# Tuning a minibinder against an anti-sigma factor antagonist

A phenylalanine lies among leucine and isoleucine side chains on the surface of our target, an anti-sigma factor antagonist from Eubacteriales. Nearby, a target helix presents an arginine and a lysine. We approach this site with a helical minibinder of 93 residues.

Target sequence: MNMIETDCGTYIRLMVEGRIDVTTSPKLQAQILSCFQKKNELVIDFLNVEYISSAGLRALLIGQKTAISKRGNMKLVNVNDTVMHVLKMSGFQNILNIEA

Starting binder: MEEVKKEIIERIDDAMDDILEKALEELGEENAEKAFEALFDIFEGLNIKERVSEYSDDEDEVKEVILDIMEEAFDRFDKKIEKKIEKKEKKKQ

Every structure and effect described here comes from computation, not measurement. Each variant is compared with the parent sequence, meaning the best design so far. Substitutions are always in the binder, whose helices 2 and 4 form most of the starting interface.

## Variant 1: E44D/F74W

E44, on helix 2, makes no lasting contact, while F74, on helix 4, rests against target L61 and F92. In summary, predicted binding moves neither up nor down, and the parent sequence stays.

D44 remains unengaged. W74 shifts to target S54 and R58, and binder E33 gains hydrogen bonds to S54, which may offset the lost hydrophobic contacts.

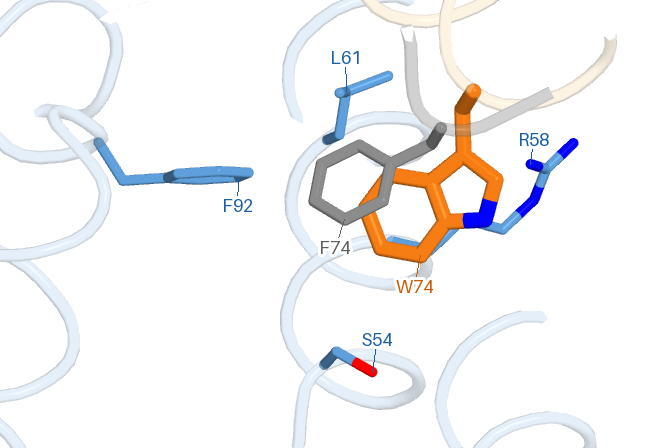
F74W near target S54, R58, L61 and F92, with the old side chain gray, the new one orange and target residues blue. Each close-up shows one of several predicted models, with close polar atoms joined by dashes; the description keeps to bonds found in a majority of the models.

## Variant 2: K63E/L67F/D68E/D75E

On helix 4, K63 grazes target N94 and I95, and L67 contacts Q64, K65 and I95. D68 and D75 form salt bridges with target K65 and R58, respectively. The prediction for this set is reduced affinity, so it is dropped.

The binder cannot be placed reliably. A rigid ring at 67 may crowd the interface, but any of the four changes could contribute.

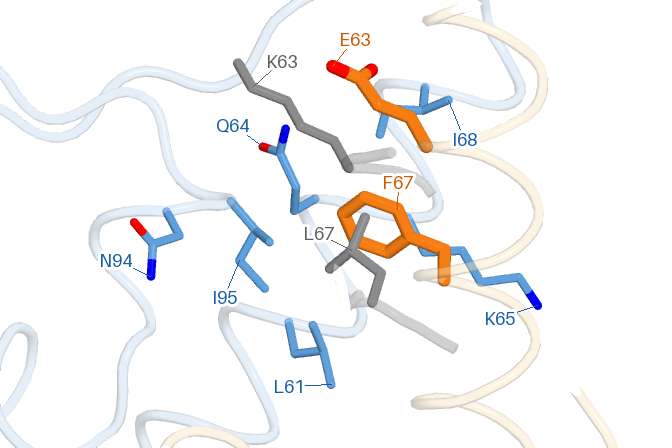
L67F and K63E near target L61, Q64, K65, N94 and I95.

## Variant 3: F36Y/L67H/D68E/E71L

F36, on helix 2, touches target S54. L67, D68 and E71 surround target K65, both acids pairing with it and E71 also touching L61. Introducing these substitutions lowers predicted affinity, and they are discarded.

The binding geometry is again uncertain. Polar histidine may suit the hydrophobic surface around 67 poorly, though its effect is not isolated.

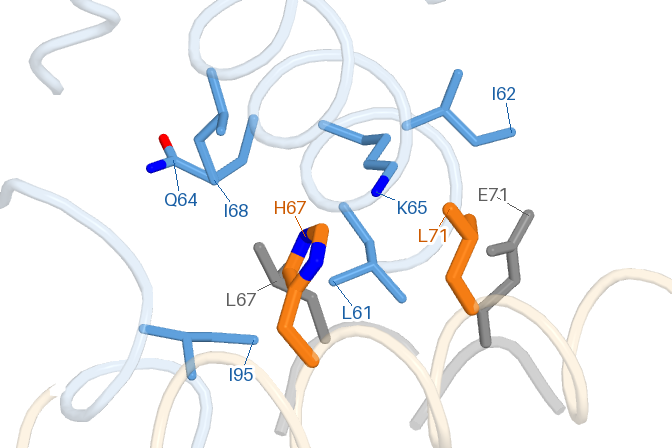
L67H and E71L near target L61, Q64, K65 and I95.

## Variant 4: K49F/F74L

K49, on helix 3, brushes target N94, and F74 contacts L61 and F92. This variant is predicted to preserve affinity, leaving the parent sequence in place.

F49 also only brushes N94. L74 meets target R58 and L61, while binder F40 picks up F92 and M70 picks up L61. Neighbors seem able to compensate for a smaller hydrophobic residue.

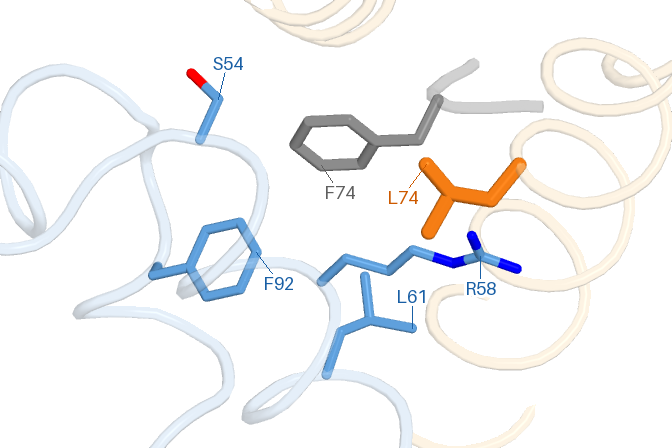
F74L near target S54, R58, L61 and F92.

## Variant 5: L67I

L67 sits against target Q64, K65 and I95. Relative to the parent sequence, isoleucine makes the modelled interaction stronger and is carried forward.

I67 keeps those partners and adds target L61, which binder M70 now touches too. E71 loses L61, and D75 loses its salt bridge to R58. Isoleucine branches closer to the backbone than leucine, and that shape probably fits this patch well enough to outweigh the losses.

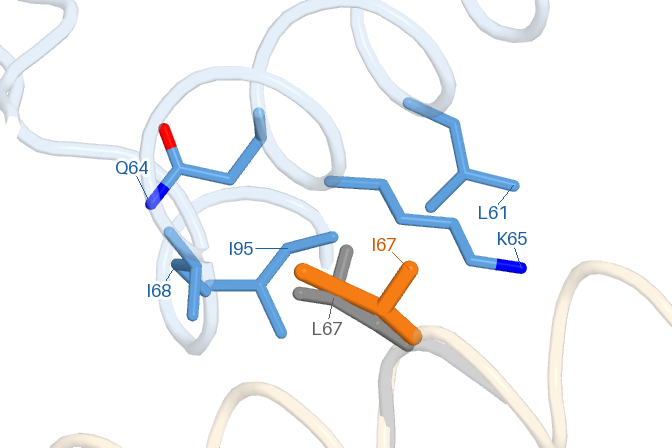
L67I near target L61, Q64, K65 and I95.

## Variant 6: E37H

E37, on helix 2, has no consistent partner on the target. The substitution is neutral for predicted affinity and is not kept.

H37 finds no partner either, which likely explains the indifference.

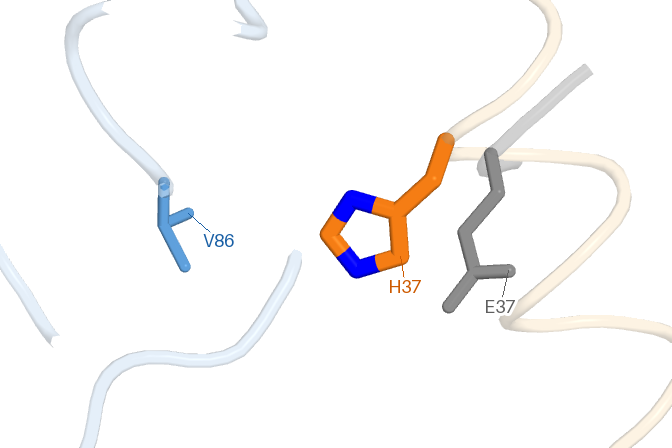
E37H near target V86.

## Variant 7: I67Y/E71D

I67 contacts target L61, Q64, K65 and I95, and E71 pairs with K65. Predicted binding moves downward, so the parent sequence stands.

No dependable arrangement emerges, as in both earlier variants with a ring at 67. Tyrosine may be too bulky, although the shorter acid at 71 could also struggle to reach K65.

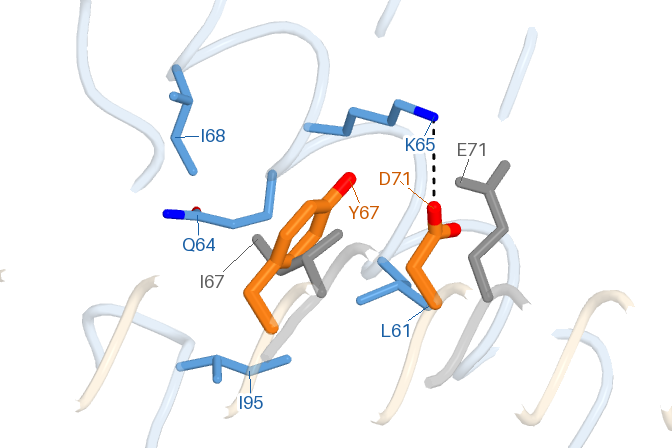
I67Y and E71D near target L61, Q64, K65 and I95.

## Variant 8: A23Y/K49F/E64M/E86A

A23 on helix 1 and E86 on helix 4 do not engage the target. K49 now lies against target N94, and E64 against I68. The prediction is enhanced affinity, and all four substitutions enter the parent sequence.

Y23 and A86 remain unengaged, and F49 keeps N94. M64 touches target K65 as well as I68. Binder D60 also gains I68, while F74 loses F92. Methionine plausibly suits an isoleucine neighbor better than glutamate does, but the credit cannot be divided.

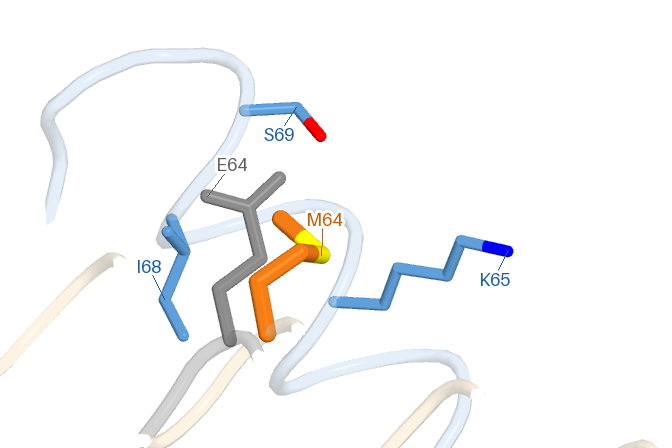
E64M near target K65, I68 and S69.

## Variant 9: F49S/E71L

F49 touches target N94, and E71 pairs with K65. Introducing both substitutions keeps predicted affinity about level, and neither is retained.

S49 lets go of N94, while L71 trades the salt bridge for target L61 and I62. Elsewhere, gains include binder F74 returning to F92, and losses include the bridge from D78 to R58. New hydrophobic contacts may balance the lost charge pairs.

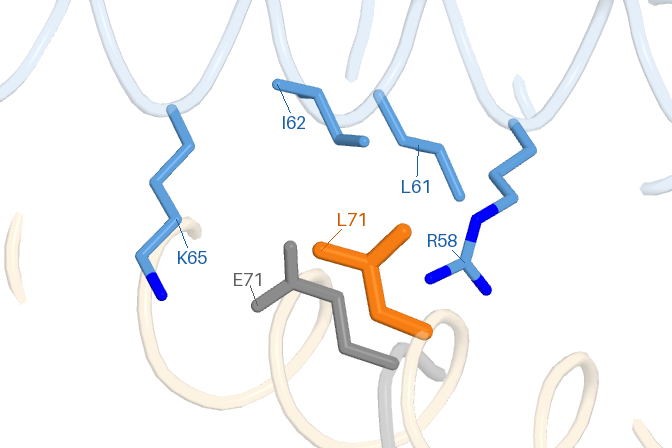
E71L near target R58, L61, I62 and K65.

## Variant 10: G45K

G45, on helix 2, makes no lasting target contact. This variant is predicted to enhance affinity and becomes the parent sequence.

K45 makes none either, so contacts do not explain the gain. Lysine favors a helix more than glycine does and might steady this part of the binder.

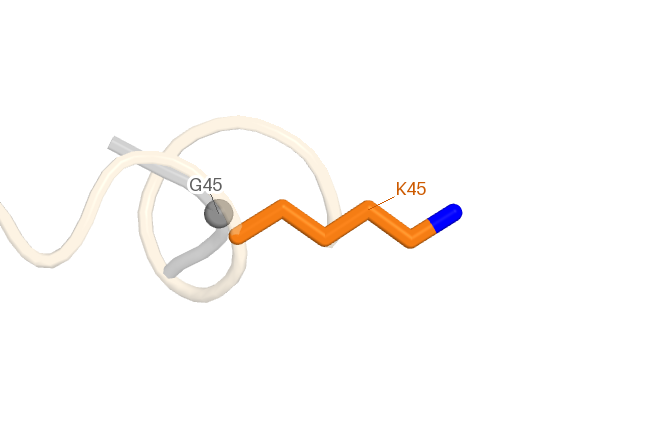
G45K, with no target residue close enough to draw.

## Variant 11: D57K

D57 lies in a binder loop, clear of the target. The modelled interaction is neither stronger nor weaker, and the parent sequence stays.

K57 is also out of reach, probably making the charge reversal unimportant.

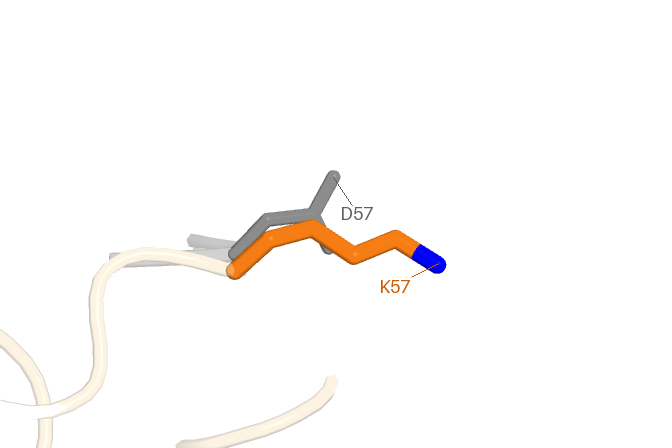
D57K, with no target residue near enough to show.

## Variant 12: R11L

R11, on helix 1, is away from the interface. The substitution leaves predicted affinity essentially unchanged and is set aside.

L11 likewise has no target surface to cover.

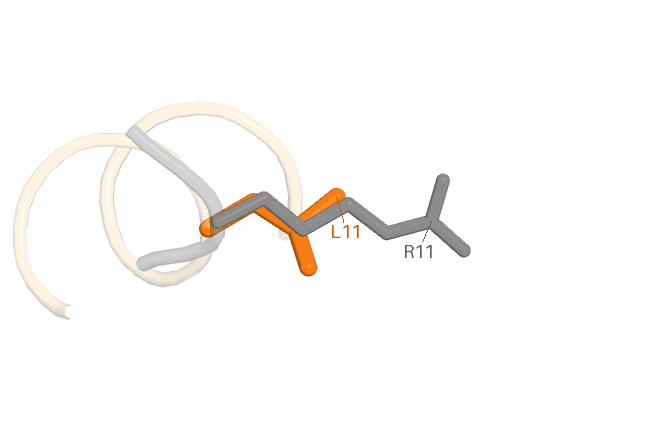
R11L, with no target residue within drawing range.

## Variant 13: E33K/F36M/E71M/F74W

E33, on helix 2, touches target S53 and hydrogen-bonds to S54, including its backbone. F36 touches S54, E71 pairs with K65, and F74 contacts R58 and L61. Predicted binding declines, and the variant is dropped.

K33 disengages, while M36 keeps S54. M71 meets target R58, L61 and I62, W74 meets S54, L57 and R58, and binder D75 regains R58. Since earlier variants tolerate W74 and a hydrophobic residue at 71, losing the E33 hydrogen bonds is a plausible cause.

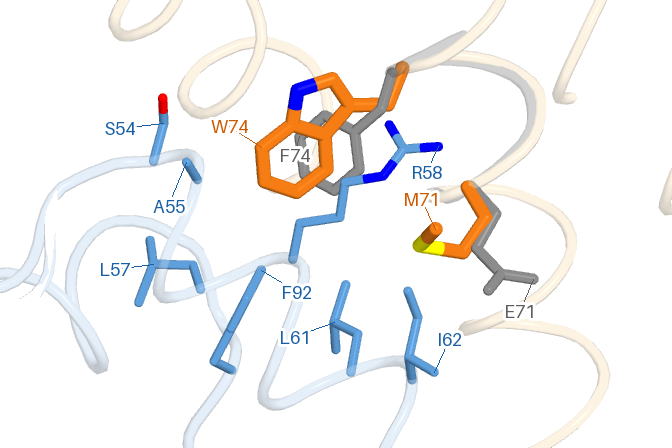
F74W and E71M near target S54, L57, R58, L61 and I62.

## Variant 14: F43W/D60R

F43, on helix 2, skims target S90, and D60, on helix 4, touches I68. The prediction for this pair is higher affinity, and both are carried forward.

W43 hydrogen-bonds to the backbone of target S90. R60 does the same with I68 and lies against I68 and R71, despite sharing the latter's positive charge. Binder E44 gains a hydrogen bond to the G91 backbone, F74 recovers F92, and D75 pairs with R58. Both new side chains are hydrogen-bond donors, unlike those they replace, and may anchor opposite edges of the site.

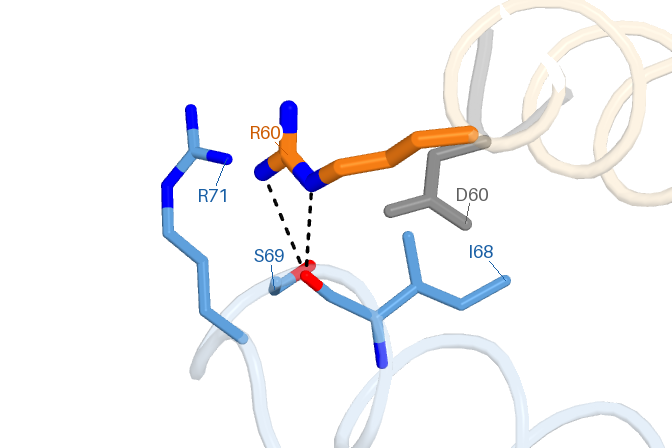
D60R near target I68, S69 and R71.

## Variant 15: E10K/I66L

E10, on helix 1, has no target partner, while I66, on helix 4, contacts I95. Introducing the pair sharply lowers predicted affinity, so it is discarded.

K10 remains unengaged and L66 still touches I95, leaving the drop unexplained by contacts. Either change might disturb the binder's own fold.

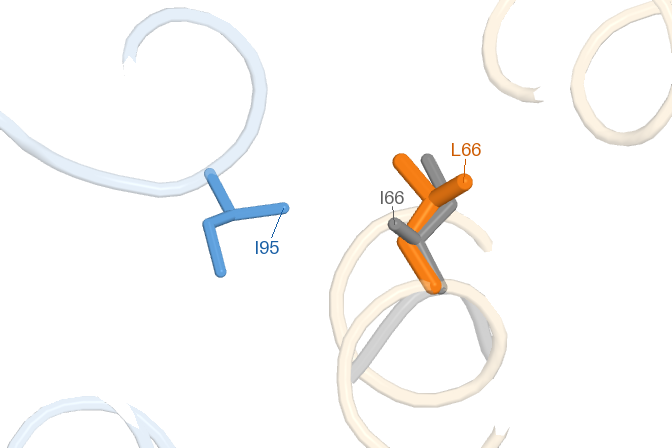
I66L beside target I95.

## Variant 16: F40I/R60F/K63S/D75L

F40, on helix 2, contacts target L57 and S90. R60 engages I68 and R71, K63 lies along I68 and I95, and D75 pairs with R58. This variant is predicted to lower affinity greatly and is not kept.

The complex has no trustworthy geometry. Shrinking two contact residues while removing a hydrogen-bond donor and a salt bridge probably takes away too much support.

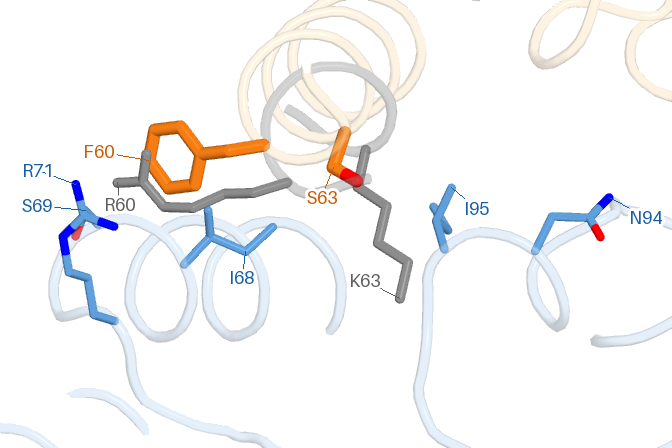
R60F and K63S near target I68, R71, N94 and I95.

## Variant 17: E29M/E44Q/F49M/K63N

E29, on helix 2, touches target V22, and E44 touches S90 and hydrogen-bonds to the G91 backbone. F49 contacts N94, and K63 contacts I68 and I95. The modelled interaction is much weaker, and the parent sequence holds.

M29 disengages, Q44 bonds to the backbone of target K88 and M89 instead, and M49 keeps N94. N63 only grazes I68, and binder I67 loses I95. Lysine's long carbon chain may provide coverage that asparagine cannot, though the other changes may matter too.

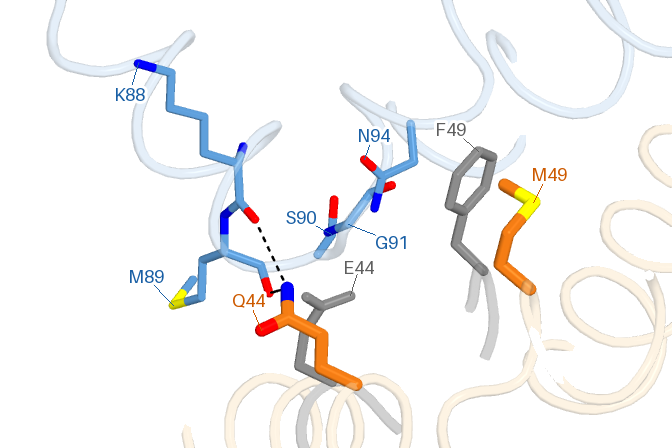
E44Q and F49M near target K88, M89, S90, G91 and N94.

## Variant 18: G28T/W43F/I67A/R76S

G28, in a loop, and R76, on helix 4, lack target partners. W43 bonds to the target's S90 backbone, and I67 contacts L61, Q64, K65 and I95. These substitutions strongly reduce predicted affinity and are dropped.

T28 and S76 stay unengaged, F43 only skims S90, and A67 retains just K65. Binder E71 gains I62, but E44 loses its G91 bond and E33 loosens against S53 and S54. A central gap and lost hydrogen bonds likely act together.

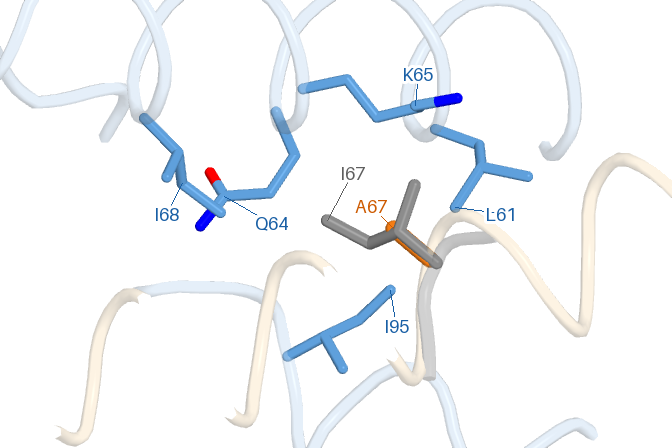
I67A near target L61, Q64, K65 and I95.

## What this target wants from a binder

The best design is variant 14, carrying A23Y, F43W, G45K, K49F, D60R, E64M, L67I and E86A. Its interface is confidently modelled, and its predicted binding is far better than the start's.

Final binder: MEEVKKEIIERIDDAMDDILEKYLEELGEENAEKAFEALFDIWEKLNIFERVSEYSDDEREVKMVIIDIMEEAFDRFDKKIEKKIAKKEKKKQ

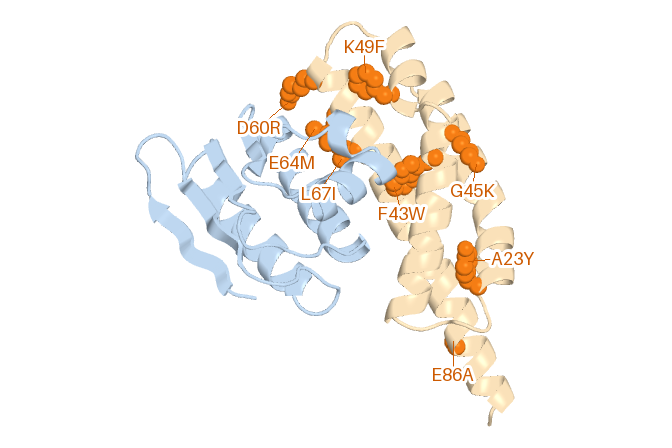
The final complex, with the target pale blue, the binder pale orange and side chains that differ from the start as orange spheres.

The predictions favor a hydrophobic center in which binder I66, I67, M70 and F74 cover target L61, F92 and I95, with F40 against L57. Isoleucine is preferred to leucine at 67, whereas 74 appears more accommodating. Long side chains at binder 63 and 64 cover target I68.

Around that center, the favored design hydrogen-bonds to the target's backbone: E33 to S54, W43 to S90, E44 to G91 and R60 to I68. Binder acids 68 and 71 face target K65, and 75 and 78 face R58, though some of these salt bridges can be traded away. Lysine is favored over glycine at binder 45, without direct contact.

The predictions discourage rings or alanine at 67, shorter residues at 63, lysine at 33 and the E10K/I66L pair. All come from variants with several substitutions, so they are cautions about combinations more than verdicts on single residues.